Nanobody variants against a Streptomyces carrier domain-containing protein

The target is a carrier domain-containing protein from Streptomyces, or possibly one domain of it: MSMTYELIVGVLVEKFSVPPNRITPEAVLGDLDLDSLARLEFAETLRESLGAELADDEVVPSTTLAALAVLAEERTA

The binder is a nanobody of 119 residues, which starts as: QLQLVESGGGLVQPGGSLRLSCEASGFTFSLLAMYWYRQAPGKQRELVAFIWPDGEAHYADSVKGRFTISRDNAKNTVYLQMNSLRPEDTAIYYCAKLPSSGDRLRMYWGKGTPVTVSS

In silico complex, binder last:
């Protein structure tokens, strides 16, 4: 797994208390019980920790964690 | 009061080694991942490596094979062993912690320790 993906896992576990056994690259944000406010806070945390310019419409319930890692890497380059 | 205090930076020749330390206080160190970032002159701060509470480590491609992150939970300390240093590793190195549940939204940063790799 990429370092970017693993940092995303860290944010989910440490900030949002998502159980690690629910976190896989194929999981979608909508299945992790993050409501709309939590998803905005999640996006903001990723922007700071990764320096990634993620748009709010890129961090939506249908986004998989693997796709999010790819987007975050693209938004830092 | 949360504190992260880095040390061990300095001037070193290319190919040399340095070991950075970060002492942590004000939170339960053993339960949280710890992060090393660096910021080169004129550049954005970038993630270098991080380590899970159980010791599993992850690295940026630019340092993989040369840097090793480790932790000593009894001492509330995280380390970055930097080998085969190159001029492009010149930066201020920061220890960091992600915000936890119930915290504010911002990363917690140490004050930084400068590393210069030059002949």
């Amino acid at each position: 797994m990429s370092m970017t993906y693993e940092l995303i896992v860290g944010v989910l576990v440490e900030k949002f208390s998502v159980p690690p056994n629910r976190i896989t690259p194929e999981a979608v944000l909508g299945d992790l019980d993050l409501d709309s406010l939590a998803r905005l806070e999640f996006a903001e945390t990723l922007r700071e920790s990764l320096g990634a310019e993620l748009a709010d419409d890129e961090v939506v319930p249908s986004t998989t964690l693997a796709a999010l890692a790819v987007l975050a890497e693209e938004r830092t380059a | 009061q949360l504190q992260l205090v880095e040390s061990g930076g300095g001037l070193v020749q290319p190919g040399g080694s340095l070991r950075l330390s970060c002492e942590a206080s004000g939170f339960t160190f053993s339960l949280l991942a710890m992060y090393w970032y660096r910021q080169a002159p004129g550049k954005q701060r970038e993630l270098v490596a991080f380590i899970w509470p159980d010791g599993e480590a992850h690295y940026a491609d630019s340092v993989k094979g040369r840097f090793t992150i480790s932790r000593d939970n009894a001492k509330n300390t995280v380390y970055l062993q930097m080998n085969s240093l190159r001029p492009e590793d010149t930066a201020i190195y920061y220890c960091a912690k992600l915000p936890s549940s119930g915290d504010r939204l911002r990363m917690y940063w140490g004050k930084g320790t400068p590393v210069t790799v030059s002949s």

The site is mostly helical. One stretch of the target presents M3, E6, L7, V9, G10, V11, E14 and K15, running from a largely nonpolar patch to a charged end. A second, more acidic stretch presents E41, T45, E48 and S49. The nanobody's CDR1 and CDR2 lie against the first, while CDR3 and the framework reach both.

Residues are numbered sequentially along each chain, not by an antibody scheme, and belong to the binder unless marked as the target's. All structures and effects on binding here are computed from modelled interfaces, and none is measured. Each round makes one replacement in the template, the best design so far.

Round 1. L32H changes a CDR1 leucine that rests against target E14. The replacement is predicted to strengthen binding, and the variant becomes the template. Histidine keeps the contact and adds a hydrogen bond to the glutamate, while L98 also settles against it. A hydrogen bond donor probably suits that carboxylate better than a purely nonpolar neighbour does.

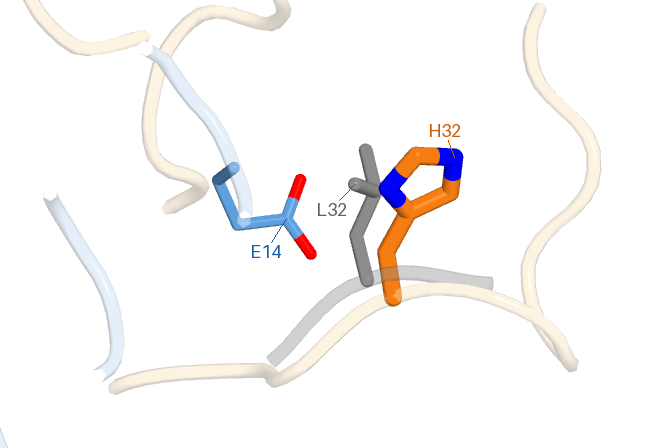
L32H beside target E14, with the old side chain in gray, the new one in orange and the target in blue. These views use one predicted model apiece and draw its polar contacts as dashes; a bond that most other predictions lack is treated as absent in the text.

Round 2. Y35R replaces a CDR1 tyrosine that lies on target L7. This is predicted to weaken binding sharply, so the tyrosine stays. The variant cannot be placed reliably on the target, leaving no contacts to read, but a long, charged side chain is plausibly a poor match for this nonpolar patch.

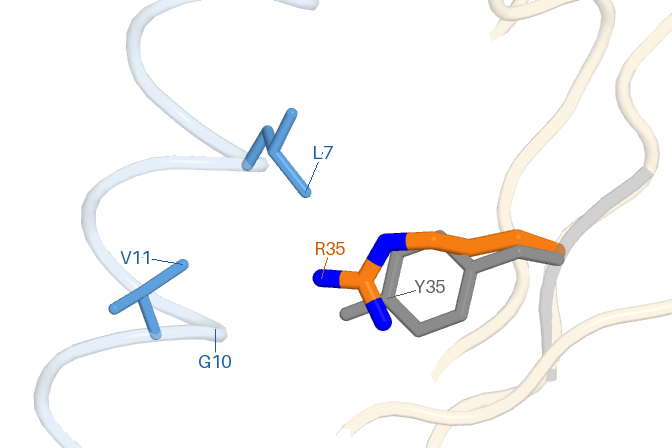
Y35R laid onto the template's pose, with target L7, G10 and V11.

Round 3. S100Y alters a CDR3 serine that only grazes target E14 and K15. Binding is predicted to weaken, and the template stands. Tyrosine engages those residues no better. Although other CDR3 residues gain contacts with target K15 and E44, H32 loses its hold on target E14 and M107 its backbone hydrogen bond to target E48. The ring may be forcing its surroundings to shift.

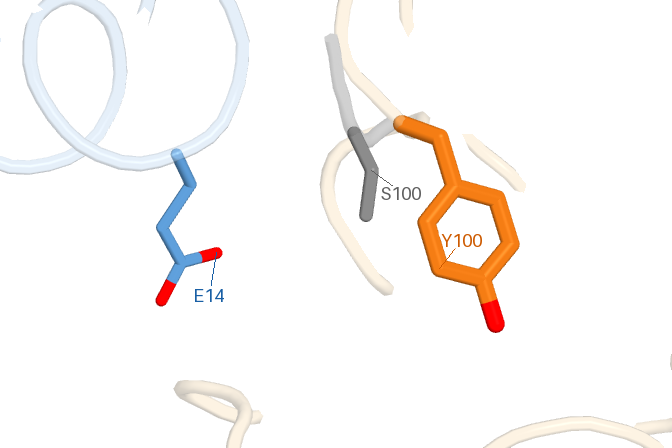
S100Y, shown with target E14.

Round 4. R104S exchanges a CDR3 arginine that makes only glancing contact with target K15. It is predicted to strengthen binding greatly and joins L32H in the template. S104 and S100 both gain backbone hydrogen bonds with target K15, and target E14 acquires a hydrogen bond from S100 and a salt bridge from K97. The bonds from S101 to target S17 and from M107 to target E48 are lost. Removing a bulky positive side chain near a lysine probably lets the loop seat more closely.

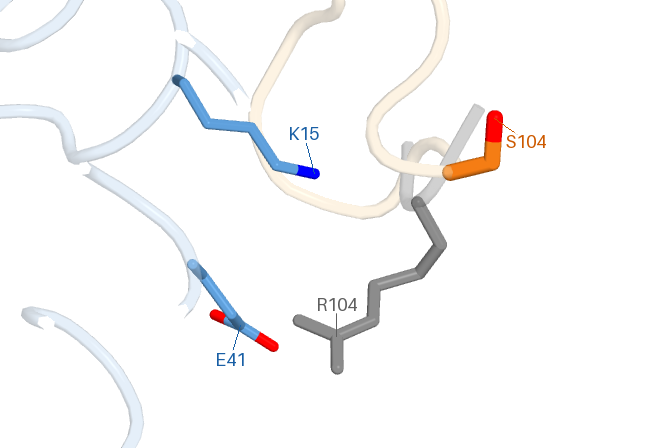
R104S, shown with target K15 and E41.

Round 5. R106E reverses the charge of a CDR3 arginine that forms a salt bridge with target E48. Predicted binding is about the same, and the template keeps arginine. The new glutamate hardly meets target E48, which suggests that the bridge contributes little, as is common for charge pairs open to water.

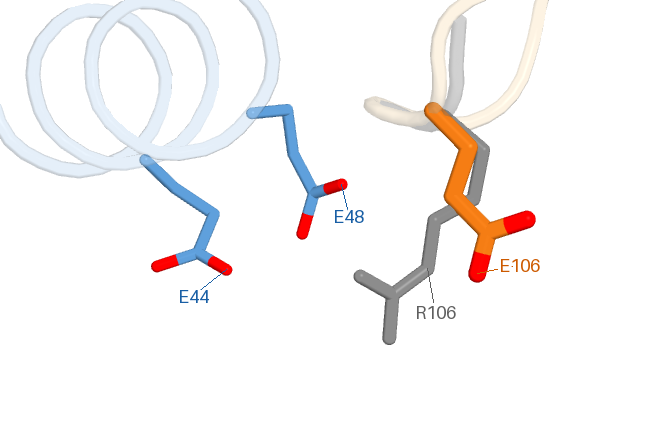
R106E, shown with target E44 and E48.

Round 6. S100H replaces the CDR3 serine, which now hydrogen bonds to target E14 and has a backbone bond with target K15. The change is predicted to weaken binding substantially and is dropped. Histidine makes neither bond, and the salt bridge from K97 to target E14 goes too. There seems to be too little room for a ring.

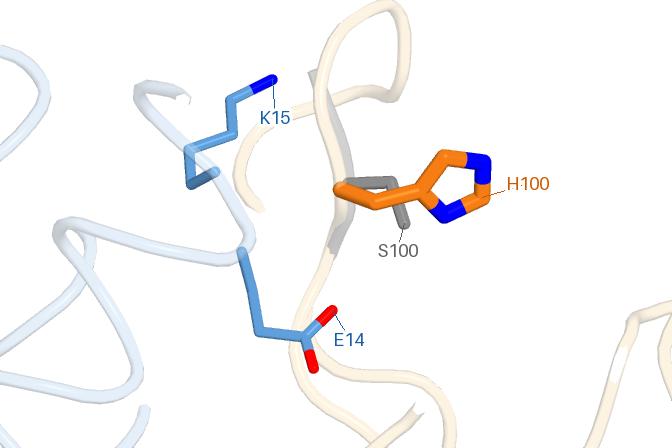
S100H, shown with target E14 and K15.

Round 7. L105K puts lysine in place of a CDR3 leucine lying against target E41 and E44. Binding is predicted to weaken severely, so leucine remains. No dependable model of the complex emerges to explain why. Lysine might look complementary to the glutamates, but leucine may be covering their nonpolar stems or supporting the loop's shape.

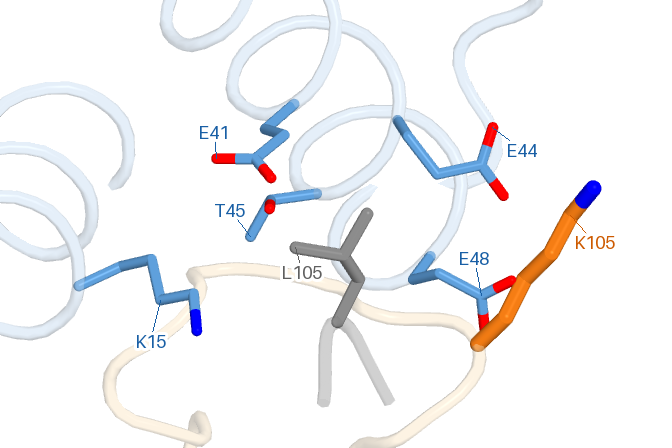
L105K laid onto the template's pose, with target K15, E41, E44, T45 and E48.

Round 8. P99G removes a CDR3 proline that leans on target K15. This is predicted to weaken binding markedly and is not kept. Glycine scarcely reaches the target, S100 and S104 lose their backbone bonds with target K15, and L98 leaves target L7. New contacts from R106 to target E41, E44 and T45 do not compensate. Proline probably supplies both a compact contact surface and the stiffness that positions its neighbours.

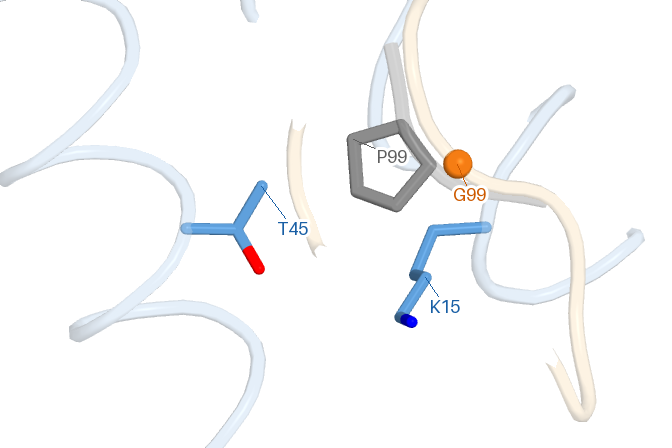
P99G, shown with target K15 and T45.

Round 9. S100Y returns, this time in a template where the serine bonds to target E14 and K15. Here it is predicted to weaken binding greatly, and serine stays. Tyrosine retains the backbone bond with target K15 but loses the hydrogen bond to target E14. Backbone bonds gained from A33 to target E14 and from M107 to target E48 apparently cannot replace the fit of the small hydroxyl side chain.

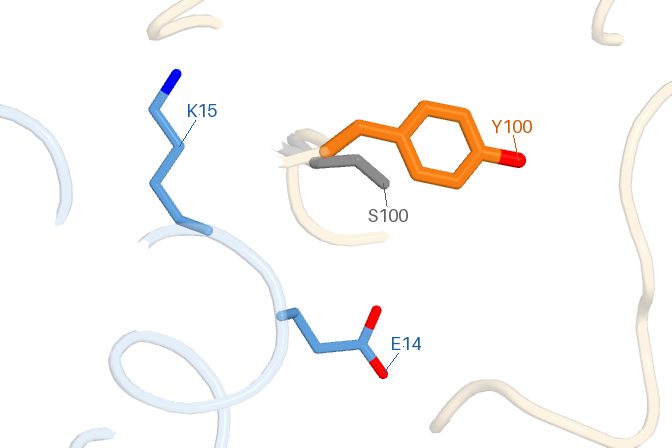
S100Y, shown with target E14 and K15.

Round 10. S101E changes a CDR3 serine whose backbone hydrogen bonds to that of target E14. The prediction is essentially unchanged, as is the template. Glutamate preserves that bond and adds one to target S17, while M107 regains its backbone bond with target E48. The useful contact here probably belongs to the main chain.

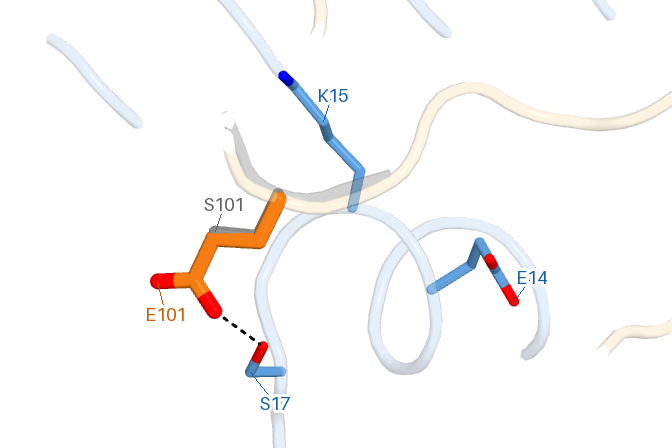
S101E, shown with target E14, K15 and S17.

Round 11. L98Y replaces a CDR3 leucine nestled among target L7, G10, V11 and E14. Tyrosine is predicted to weaken binding drastically and is set aside. The modelled complex is too uncertain for its contacts to be trusted. A glycine leaves a shallow hollow on a helix, and the one at target G10 may fit leucine but not a longer, rigid ring.

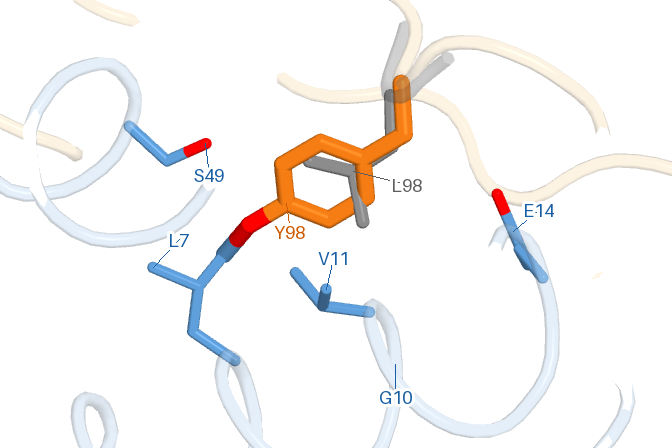
L98Y, shown with target L7, G10, V11, E14 and S49.

Round 12. R106Q puts a neutral amide in place of the CDR3 arginine paired with target E48. Binding is predicted to hold about level, and the template is retained. Glutamine only brushes that glutamate. Together with R106E, this suggests that the salt bridge is dispensable.

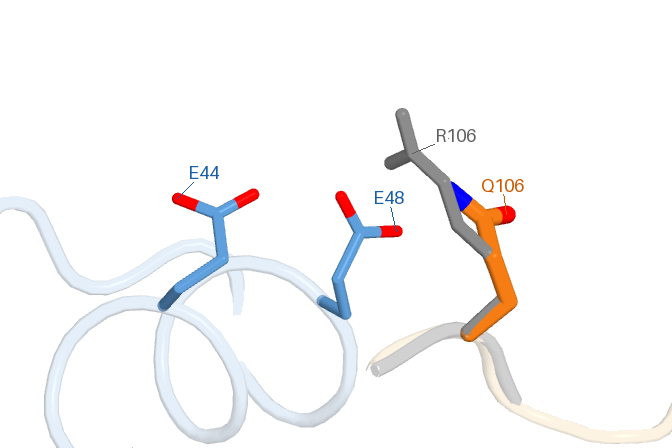
R106Q, shown with target E44 and E48.

Round 13. P99R swaps the CDR3 proline against target K15 for arginine. The replacement is predicted to weaken binding heavily, so proline stays. With no reliable placement of the variant, the cause is uncertain. Like glycine, arginine gives up proline's backbone restraint, and it may also be repelled by the target's lysine.

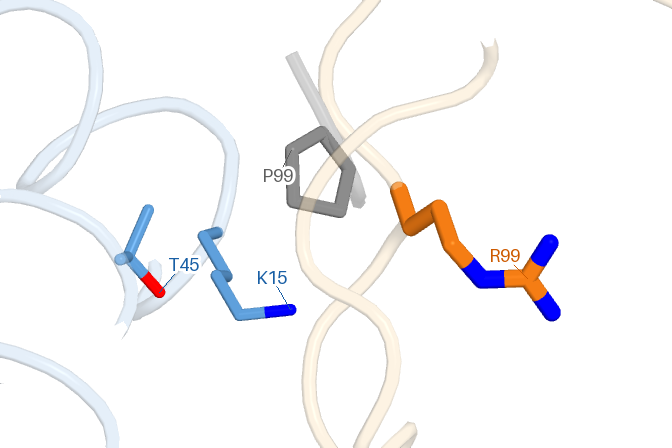
P99R, shown with target K15 and T45.

Round 14. E56T changes a CDR2 glutamate that sits near target E6. It is predicted to strengthen binding and is carried into the template. Threonine makes no lasting contact with the target, although M107 recovers its backbone bond with target E48. The likeliest benefit is relief of the repulsion between neighbouring negative charges.

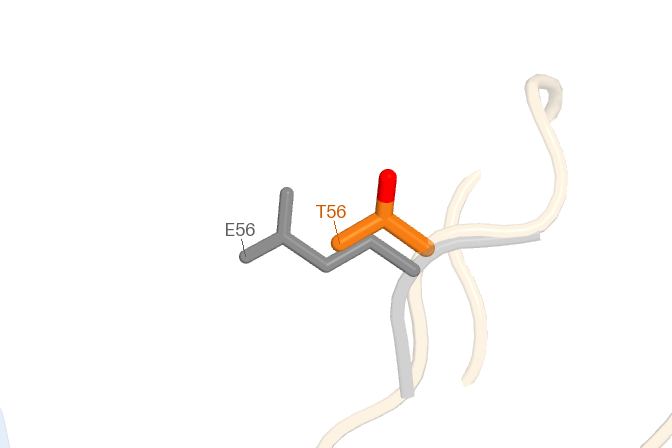
E56T, with no target residue near enough to be drawn.

Round 15. Y35W enlarges the CDR1 aromatic residue on target L7. Binding is predicted to weaken steeply, and tyrosine is retained. Tryptophan still touches target L7, but F50 no longer does, and the backbone bonds from S104 to target K15 and from M107 to target E48 disappear. The larger ring probably crowds the interface. Taken with Y35R, this suggests that both size and chemistry matter here.

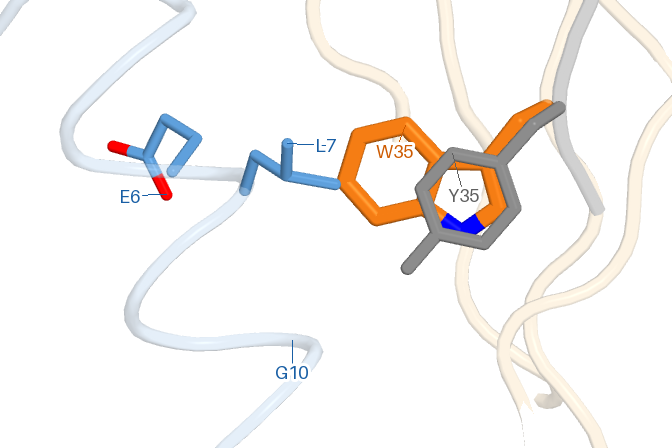
Y35W, shown with target E6, L7 and G10.

Round 16. S101T adds a methyl group to the CDR3 serine that pairs backbone to backbone with target E14. Little change in binding is predicted, so the template keeps serine. Threonine holds that pairing and adds hydrogen bonds to target S17 and the backbone of target E14 and K15. As with glutamate, the added bonds may merely replace those made with water.

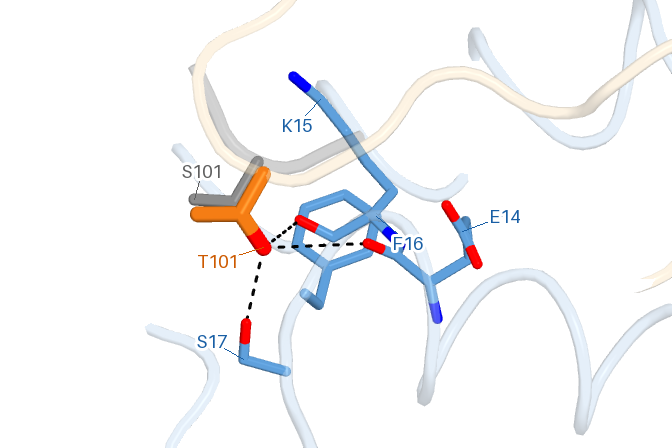
S101T, shown with target E14, K15, F16 and S17.

Round 17. S100T makes the same small change next door, at the serine bonded to target E14 and K15. This is predicted to weaken binding and is not adopted. The backbone bond with target K15 survives, but target E14 loses both the hydrogen bond from this position and its salt bridge with K97. Threonine still has a hydroxyl, so its branch probably disturbs the local geometry.

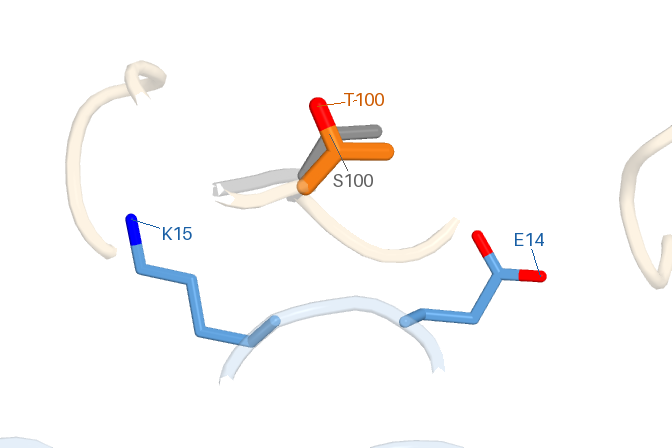
S100T, shown with target E14 and K15.

Round 18. L98N puts a polar side chain of similar size in place of the CDR3 leucine on target L7, G10, V11 and E14. It is predicted to weaken binding greatly, and leucine stays. Asparagine hydrogen bonds to target E14, as does the A33 backbone, but the contacts with target L7, G10 and V11 vanish, and H32 and K97 let go of the glutamate. With L98Y, this points to a need for both leucine's shape and its nonpolar surface.

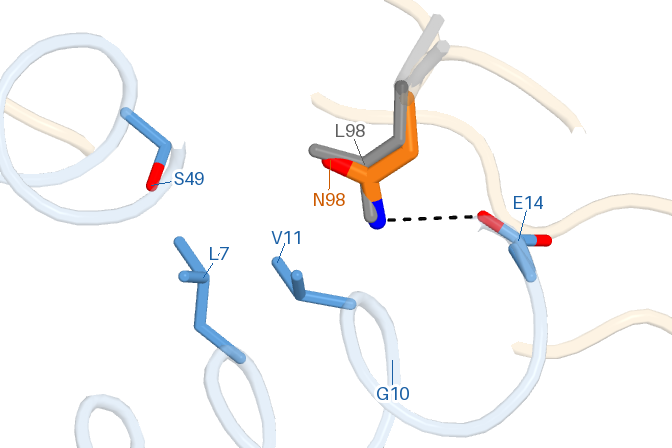
L98N, shown with target L7, G10, V11, E14 and S49.

The best design overall carries L32H, E56T and R104S. Its interface is modelled with confidence, and it is predicted to bind far more strongly than the start.

Its sequence is: QLQLVESGGGLVQPGGSLRLSCEASGFTFSLHAMYWYRQAPGKQRELVAFIWPDGTAHYADSVKGRFTISRDNAKNTVYLQMNSLRPEDTAIYYCAKLPSSGDSLRMYWGKGTPVTVSS

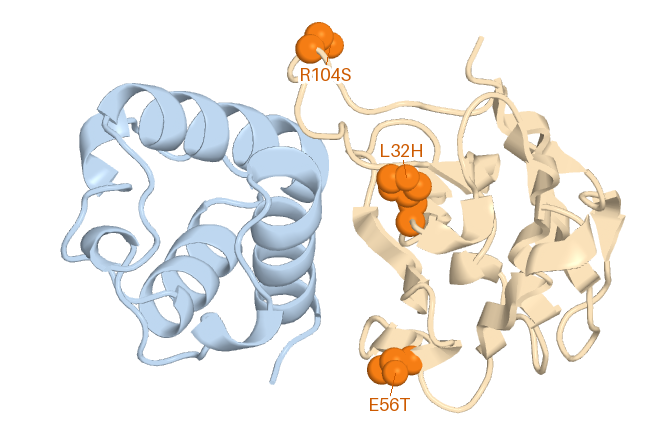
The final complex, with the target in pale blue, the binder in pale orange and the side chains of H32, T56 and S104 as orange spheres.

Against this target, the predictions favor closely fitted nonpolar and aromatic side chains over the first helical stretch. Y35, L47, F50, W52 and L98 cover the patch formed by target M3, L7, V9, G10, V11 and V13. Tyrosine is preferred to arginine or tryptophan at binder position 35, and leucine to tyrosine or asparagine at 98. Across the site, L105 lies on target E41 and E44 and is preferred to lysine despite those acidic neighbours. Y37, M107 and W109 hold the region of target E48 and S49, though they, like L47, F50 and W52, are untested.

Around target E14 and K15, the predictions favor a compact polar network. H32, K97 and S100 engage the glutamate, while CDR3 forms backbone hydrogen bonds with the lysine. That arrangement does best with histidine at binder position 32, proline at 99 and serine at 100 and 104. Near target E6, a neutral threonine at binder position 56 is preferred to glutamate. Binder positions 101 and 106 tolerate the replacements tried, even as side-chain bonds come and go.

The changes to avoid, on these predictions, are added bulk at binder positions 35, 98 and 100, loss of the proline at 99, a polar or charged substitute for L98 or L105, and like charges beside target E6 or K15.